Mutating an antibody Fv against ATP synthase subunit delta

The target was F0F1 ATP synthase subunit delta from Mycoplasmopsis cynos, possibly a single domain of it: MYQKSHASAYAVAIFDIVQEEKEDKFKKLQNEFELLKEIIDSNPEFIDYLKNDSISETTRLETIDLAFKDFDWIITNTLKVVTIRKAITYLKKIIIEYLKLSNRHLKVRYIQVVSRLSIIRKATWRYKIKITKNHT

Starting Fv, numbered sequentially along each chain: VH: EVQLVESGGGLVQPGGSLRLSCAASGFTFSKYIMHWVRQAPGKGLEWVSAISTKGRRTYYADSVKGRFTISRDNSKNTLYLQMNSLRAEDTAVYYCARGKTSLGILLDALAVWGQGTLVTVSS VL: DIQMTQSPSSLSASVGDRVTITCQASQDIIMFLNWYQQKPGKAPKLLIYDASNLQTGVPSRFSGSGSGTDFTFTISSLQPEDIATYYCQQVISKPWTFGQGTKVEIK

The predicted pose of the binder on its target:
């Protein structure tokens, strides 16, 4: 219950930010949050890194900028905010809740689609390679 | 250094209007949600208004909705509060405030405050 | 609107005393509660965010705890410079309401 409420609050706040952007940015951010979700699912050590208070906050935030330099600033700022606010454990649920709001906005629910899955898998593989090469 | 400086306060009669300004420096203004918070003499803090990073969304306390208009000019690093139809209960020190994080989410703490500007509404 | 009720409204304590202030929300605010210090004639200063996180530069004698509707702010050993009014604030839903404040004085 509380975890769902935490995630929903963050997701609504992120969605409010995105509503100020151009409409084509909704599609870009939907794809990038989907890729981020796959990256997190495939790389639990990255989450452990961001939770590690023995590593300075500045260093963890710089790692986010380096690892996700090709992503929209909203993606990197979401990661930074949950790191700063010590809410990283909610990150996956926040992404899921955001994607529900984004799908409703884009009316793409009926287009949950083979071609989109194919695109996500190719981009996820490319992003996995980038994360693995840059993570030390 | 991060700094917020309010101006435009003063004495005004009931029903009058006043425009407050808040000059921001030392940070990327356009990345933060900005707030106005007021404090009547001898009383507690009251949140008044907030504005999103690009100014497309504005939020108001019920006590000021319809009378106050928050706005921002990101090219001038300035936040504004246009106050119309002023009432005696609007008498307060008005603070501008900035959130803690650069994402500009509404769930944030107010980490930076100006010194405040006094608005007195009296006949 | 979510009402925030602080207790006590004022208190006096000696230097070195443990001071405890409570804040009760009229609805579940999870952990979205902040604590501010305001010294006479000055702007508020953020001390604690998200119920228990100490803001950078704030002395460790300040702490916060709680979740849901009941929150506690503690000064472990009161110092002369801690004379101020303390405010809690919820930030889960608009309007973002403050408590009425607790004035802390030295005996």

All structures and binding effects here were computed, not measured.

Trial 1 combined heavy p.Ser52His, p.Lys54Arg and p.Leu103Asn with light p.Ser93Asp. In CDR-H2, Ser52 and Lys54 hydrogen-bonded to target Glu20, and Lys54 formed a salt bridge with target Glu21. Leu103 in CDR-H3 lay against target Ile17, Asn77 and Val81, while light Ser93 had no lasting contact. Relative to the start, the mutations strengthened the predicted interaction, making this the reference, the design to beat. Heavy His52 now met target Ile17 and heavy Arg54 kept the salt bridge, but heavy Asn103 only grazed the target and light Asp93 stayed clear. No single mutation could be credited.

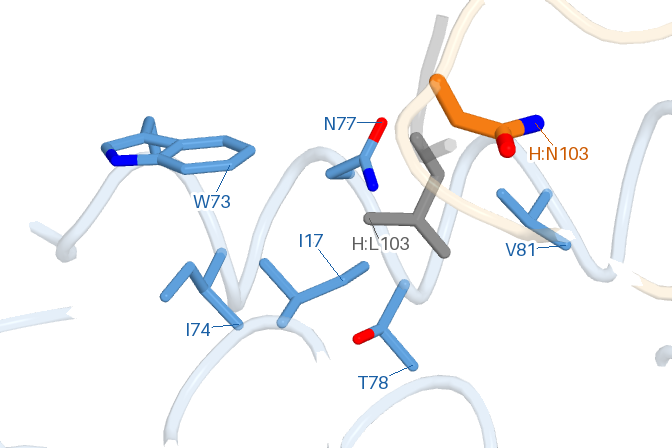
Heavy p.Leu103Asn near target Ile17, Asn77 and Val81, with the old side chain gray, the new one orange and target residues blue. Only one of the repeated predictions is pictured each time, with dashes for its possible hydrogen bonds; the text follows the consensus of the predictions, so the two can differ.

Trial 2 was heavy p.Leu107Ile in CDR-H3. The leucine touched target Ala9, Tyr10 and Ala13, and its backbone hydrogen-bonded to target Arg85. Once isoleucine was introduced, the Fv became a tighter predicted binder and the new reference. The contacts were unchanged, so they did not explain the gain, though beta branching may have steadied the loop.

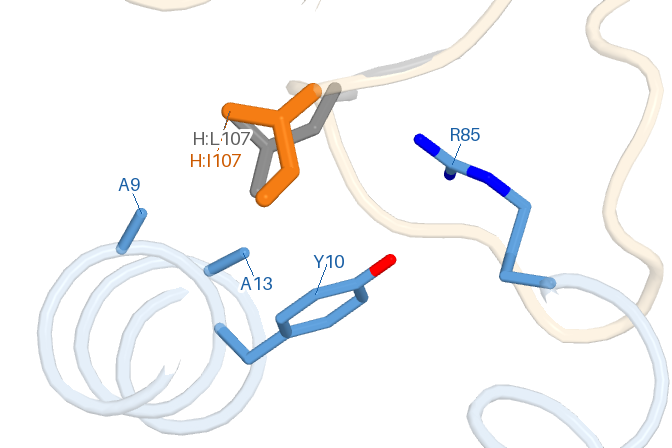
Heavy p.Leu107Ile beside target Ala9, Tyr10, Ala13 and Arg85.

Trial 3 made heavy p.Arg56Asp, p.Gly104Ala and p.Ile107Val. Arg56 hydrogen-bonded to target Glu20, Gly104 brushed target Ile17, and Ile107 covered target Ala9, Tyr10 and Ala13. Built from the reference, this variant was predicted to be much the weaker binder and was dropped. It could not be placed reliably on the target. An aspartate facing acidic residues was a plausible culprit, but was never tested alone.

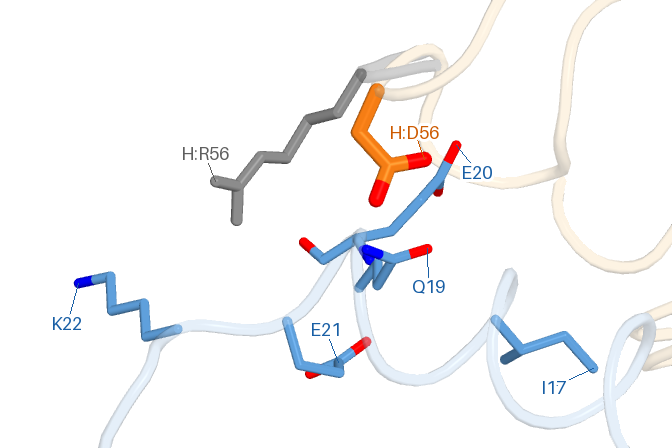
Heavy p.Arg56Asp, laid onto the earlier design's pose, near target Glu20, Glu21 and Lys22.

Trial 4 brought together heavy p.Arg54Gln, p.Lys100Arg and p.Asn103Ser with light p.Ile30Thr. Heavy Arg54 paired with target Glu21, heavy Lys100 skimmed target Ile84, and heavy Asn103 by then met target Trp73 and Asn77. Light Ile30 in CDR-L1 rested on target Lys4, Ser5 and His6. Versus the reference, the set was predicted to bind far worse and was discarded. No dependable pose emerged, though glutamine's inability to form the salt bridge may have contributed.

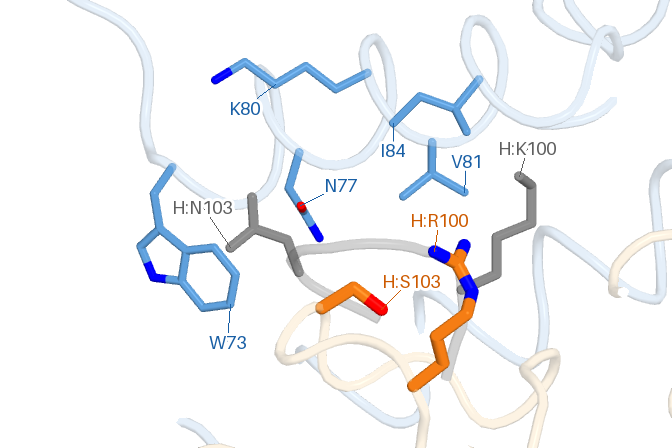
Heavy p.Asn103Ser and p.Lys100Arg near target Trp73, Asn77, Val81 and Ile84.

Trial 5 was heavy p.Thr101Phe, at a CDR-H3 position touching target Val81. Relative to the reference, it made the modelled interaction stronger and was kept. The ring lay against target Ile84 and Arg85, probably burying more nonpolar surface than threonine could. The gain came despite heavy Asp108 losing its salt bridge to target Arg85 and heavy Ile105 leaving target Val81.

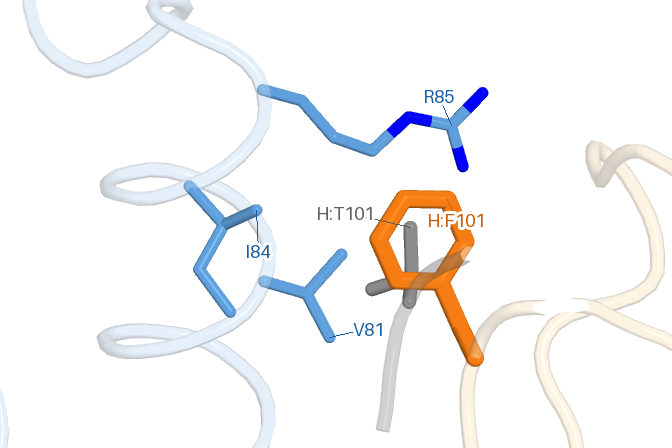
Heavy p.Thr101Phe beside target Val81, Ile84 and Arg85.

Trial 6 paired light p.Phe32Leu and p.Trp96Tyr. Phe32 in CDR-L1 sat against target Ala9 and Tyr10, while Trp96 in CDR-L3 had no persistent contact. With both introduced, the Fv was expected to bind more tightly and became the reference. Leu32 met target His6, and Tyr96 stayed off the target. Heavy Asn103 gained a backbone hydrogen bond to target Asn77, and heavy Ile105 traded target Tyr10 for Ile14 and Val81, while heavy Leu106 and Ile107 lost some packing. The smaller side chains may have let CDR-H3 settle differently.

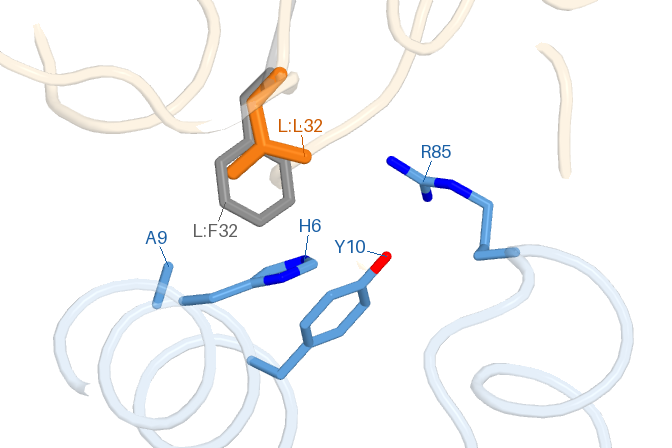
Light p.Phe32Leu near target His6, Ala9 and Tyr10.

Trial 7 combined heavy p.Asn103Leu and p.Gly104Leu with light p.Asn53Tyr. Heavy Asn103 engaged target Asn77 and Val81, heavy Gly104 grazed target Ala13 and Ile17, and light Asn53 in CDR-L2 just reached target Lys86. Derived from the reference, the variant was by far the weaker predicted binder and was set aside. Its placement was uncertain. Perhaps the loop needed glycine's small size or flexibility.

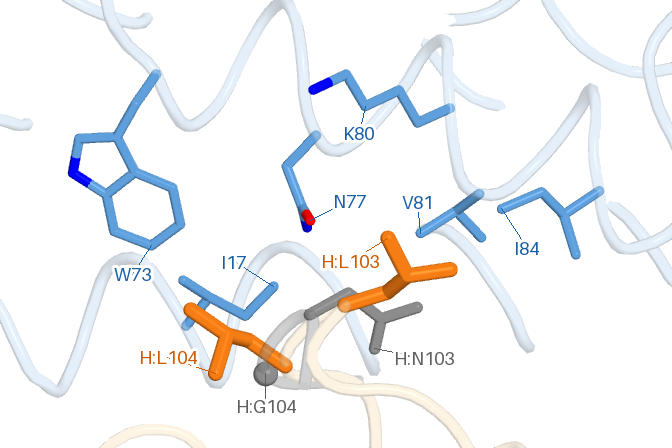
Heavy p.Asn103Leu and p.Gly104Leu near target Ile17, Asn77 and Val81.

Trial 8 was light p.Met31Asn, replacing a CDR-L1 residue in faint contact with target His6. Versus the reference, it was predicted to bind about equally well and was not adopted. The asparagine hydrogen-bonded to the histidine, but that bond may only have replaced bonds to water.

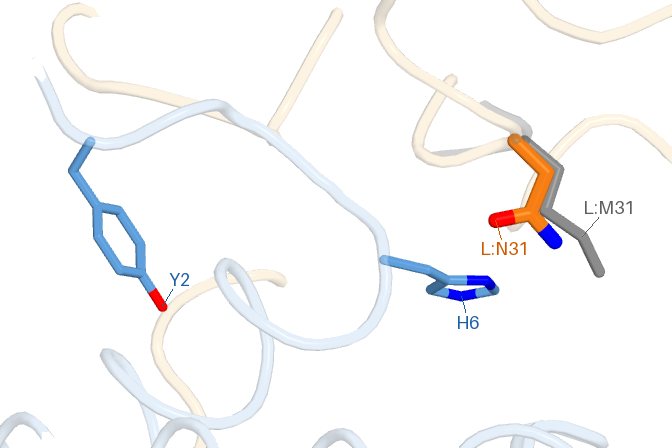
Light p.Met31Asn near target Tyr2 and His6.

Trial 9 made heavy p.His52Arg, p.Arg54Lys, p.Asn103Leu and p.Gly104Asn. His52 touched target Ile17 and Glu20, Arg54 held target Glu20 and Glu21, and Asn103 and Gly104 sat as in trial 7. Relative to the reference, the computed interaction was far weaker, so nothing was kept. Arg52 gained a salt bridge to target Asp16, Lys54 retained the one to target Glu21, Leu103 met target Asn77 and Val81, and Asn104 made only glancing contact. However, the backbone hydrogen bonds from heavy positions 54, 55 and 56 to target Glu20 vanished, as did that from heavy position 103 to target Asn77. Those losses probably outweighed the new charge pair.

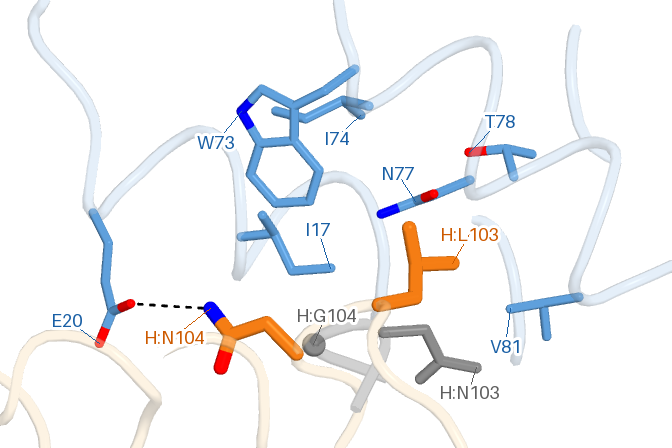
Heavy p.Asn103Leu and p.Gly104Asn near target Ile17, Glu20, Asn77 and Val81.

Trial 10 paired heavy p.Gly55His and p.Arg57Lys in CDR-H2. Both original backbones hydrogen-bonded to target Glu20, and Arg57 also bonded to target Asp16 and Gln19. Once mutated, the Fv became a much weaker predicted binder and was rejected. No trustworthy pose was found. Histidine may have strained the turn, or lysine may have lacked arginine's hydrogen-bonding reach.

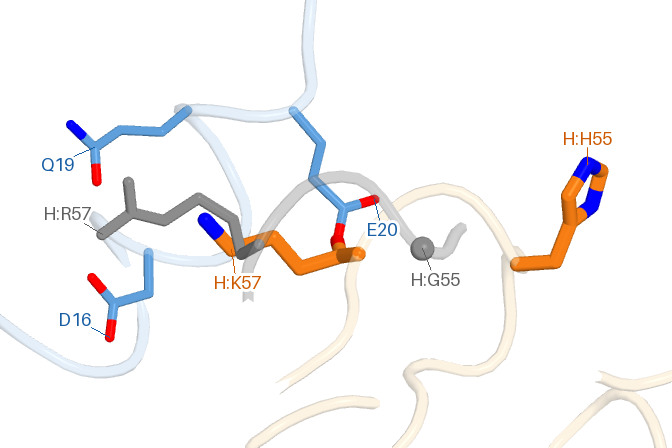
Heavy p.Arg57Lys and p.Gly55His beside target Asp16, Gln19 and Glu20.

Trial 11 was heavy p.Leu106Ile, where the CDR-H3 leucine skimmed target Ala13 and Asp16. Built from the reference, the variant was neither clearly stronger nor weaker in the prediction, and the reference stood. Isoleucine brushed only target Ala13, and heavy Ile105 regained target Tyr10. So marginal a contact probably left little to gain from a similar side chain.

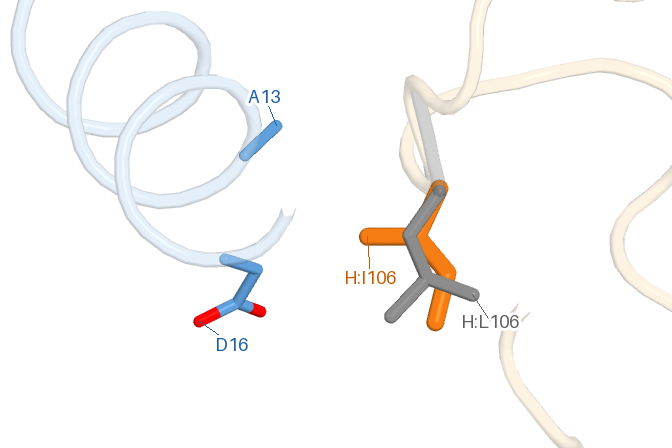
Heavy p.Leu106Ile near target Ala13 and Asp16.

Trial 12 was heavy p.Gly99Pro, at the base of CDR-H3 and without stable target contact. Versus the reference, it was predicted to bind worse and was dropped. Proline also stayed clear of the target. Heavy His52 and Arg56 picked up contacts with target Asp16 and Glu21 respectively, but heavy Ile105 lost target Ile14, suggesting that the rigid ring had shifted the loop.

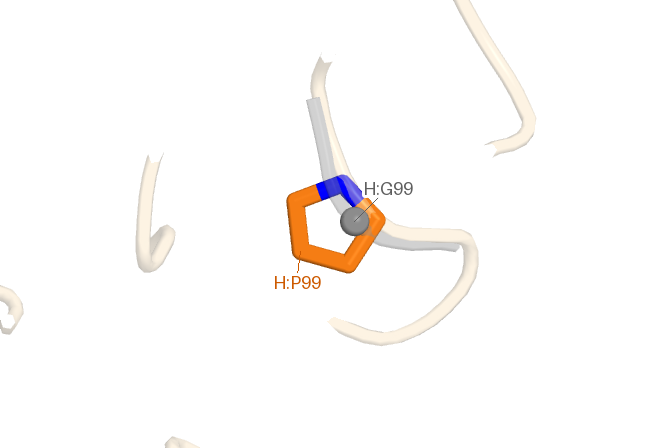
Heavy p.Gly99Pro, with no target residue close enough to draw.

Trial 13 combined light p.Ile30Gly, p.Met31Asn and p.Ser52Asp. Ile30 rested on target Ser5 and His6, Met31 grazed that histidine, and Ser52 in CDR-L2 made no regular contact. Relative to the reference, the mutations strengthened the predicted interaction and were all carried forward. Gly30 scarcely reached the target, Asp52 had no steady partner, and Asn31 hydrogen-bonded to target His6. Light Leu32 gained target Tyr10, and light Asn53 bonded to target Lys86. Since p.Met31Asn alone had been neutral, the benefit probably needed at least one of the other mutations.

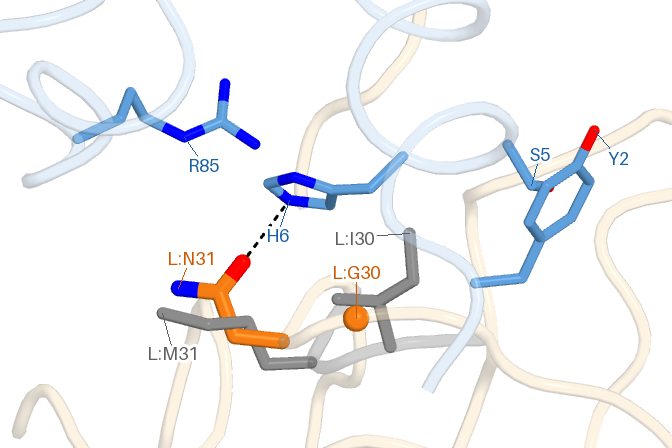
Light p.Ile30Gly and p.Met31Asn near target Tyr2, Ser5 and His6.

Trial 14 was light p.Leu32Arg, replacing the leucine against target His6 and Tyr10. With arginine introduced, the Fv became a far weaker predicted binder, and leucine stayed. The model gave no credible pose. A positive charge likely suited this largely nonpolar patch poorly, especially with target Arg85 nearby.

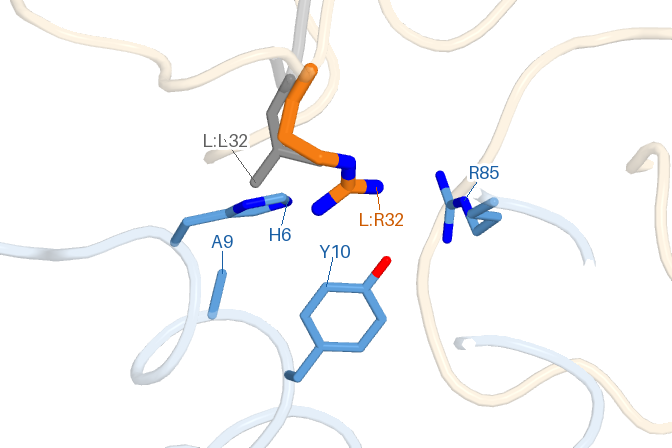
Light p.Leu32Arg near target His6, Tyr10 and Arg85.

Trial 15 was light p.Ile92Arg, at a CDR-L3 position touching target Ser5 and His6. Made from the reference, this variant was the weaker predicted binder and was not kept. Arginine hydrogen-bonded to target Ser8 and the Ser5 backbone and touched target Ala9. Heavy His52 and Ile105 gained packing, but heavy Arg57 lost its salt bridge to target Asp16. That loss and the missing contact with target His6 may have outweighed the new bonds.

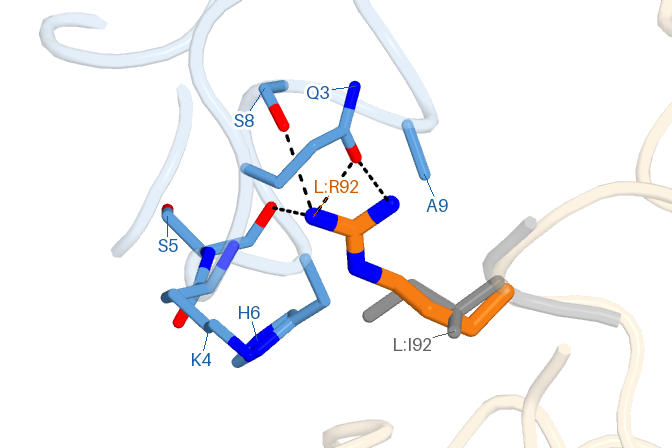
Light p.Ile92Arg near target Ser5, His6, Ser8 and Ala9.

The best design overall came from trial 13. It was predicted to bind far better than the start, with a confidently modelled interface.

Final Fv: VH: EVQLVESGGGLVQPGGSLRLSCAASGFTFSKYIMHWVRQAPGKGLEWVSAIHTRGRRTYYADSVKGRFTISRDNSKNTLYLQMNSLRAEDTAVYYCARGKFSNGILIDALAVWGQGTLVTVSS VL: DIQMTQSPSSLSASVGDRVTITCQASQDIGNLLNWYQQKPGKAPKLLIYDADNLQTGVPSRFSGSGSGTDFTFTISSLQPEDIATYYCQQVIDKPYTFGQGTKVEIK

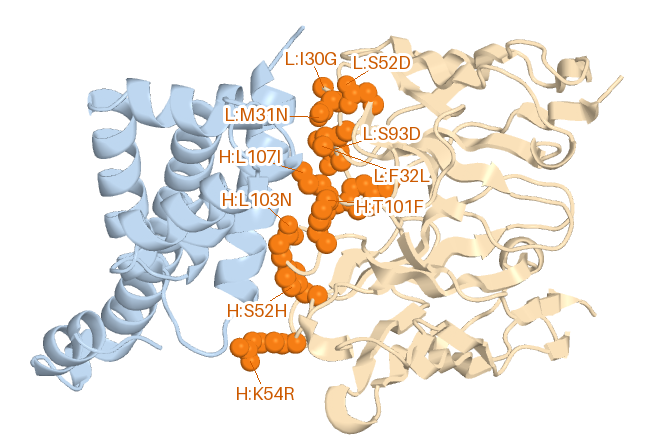
The final complex, with the target pale blue, the binder pale orange and side chains that differ from the start as orange spheres.

For the target's acidic Asp16, Glu20 and Glu21, the predictions favored a basic CDR-H2, with arginines at heavy 54, 56 and 57 and backbone hydrogen bonds from heavy 54 through 57 to target Glu20. The helical surface wanted nonpolar side chains: heavy Ile107 on target Ala9 and Tyr10, heavy Ile105 on target Ala13, Ile14 and Val81, and heavy Phe101 on target Ile84 and Arg85. Light Leu32 and Ile92 flanked target His6. Polar partners completed the interface, with heavy Asn103 at target Asn77, light Asp50 at target Arg85 and light Asn53 at target Lys86.

The predictions argued against arginine at light 32 or 92 and proline at heavy 99. Replacing heavy Gly55 or Gly104 also looked risky, although those changes only ever came with other mutations. A new hydrogen bond or salt bridge was not enough by itself to improve predicted binding.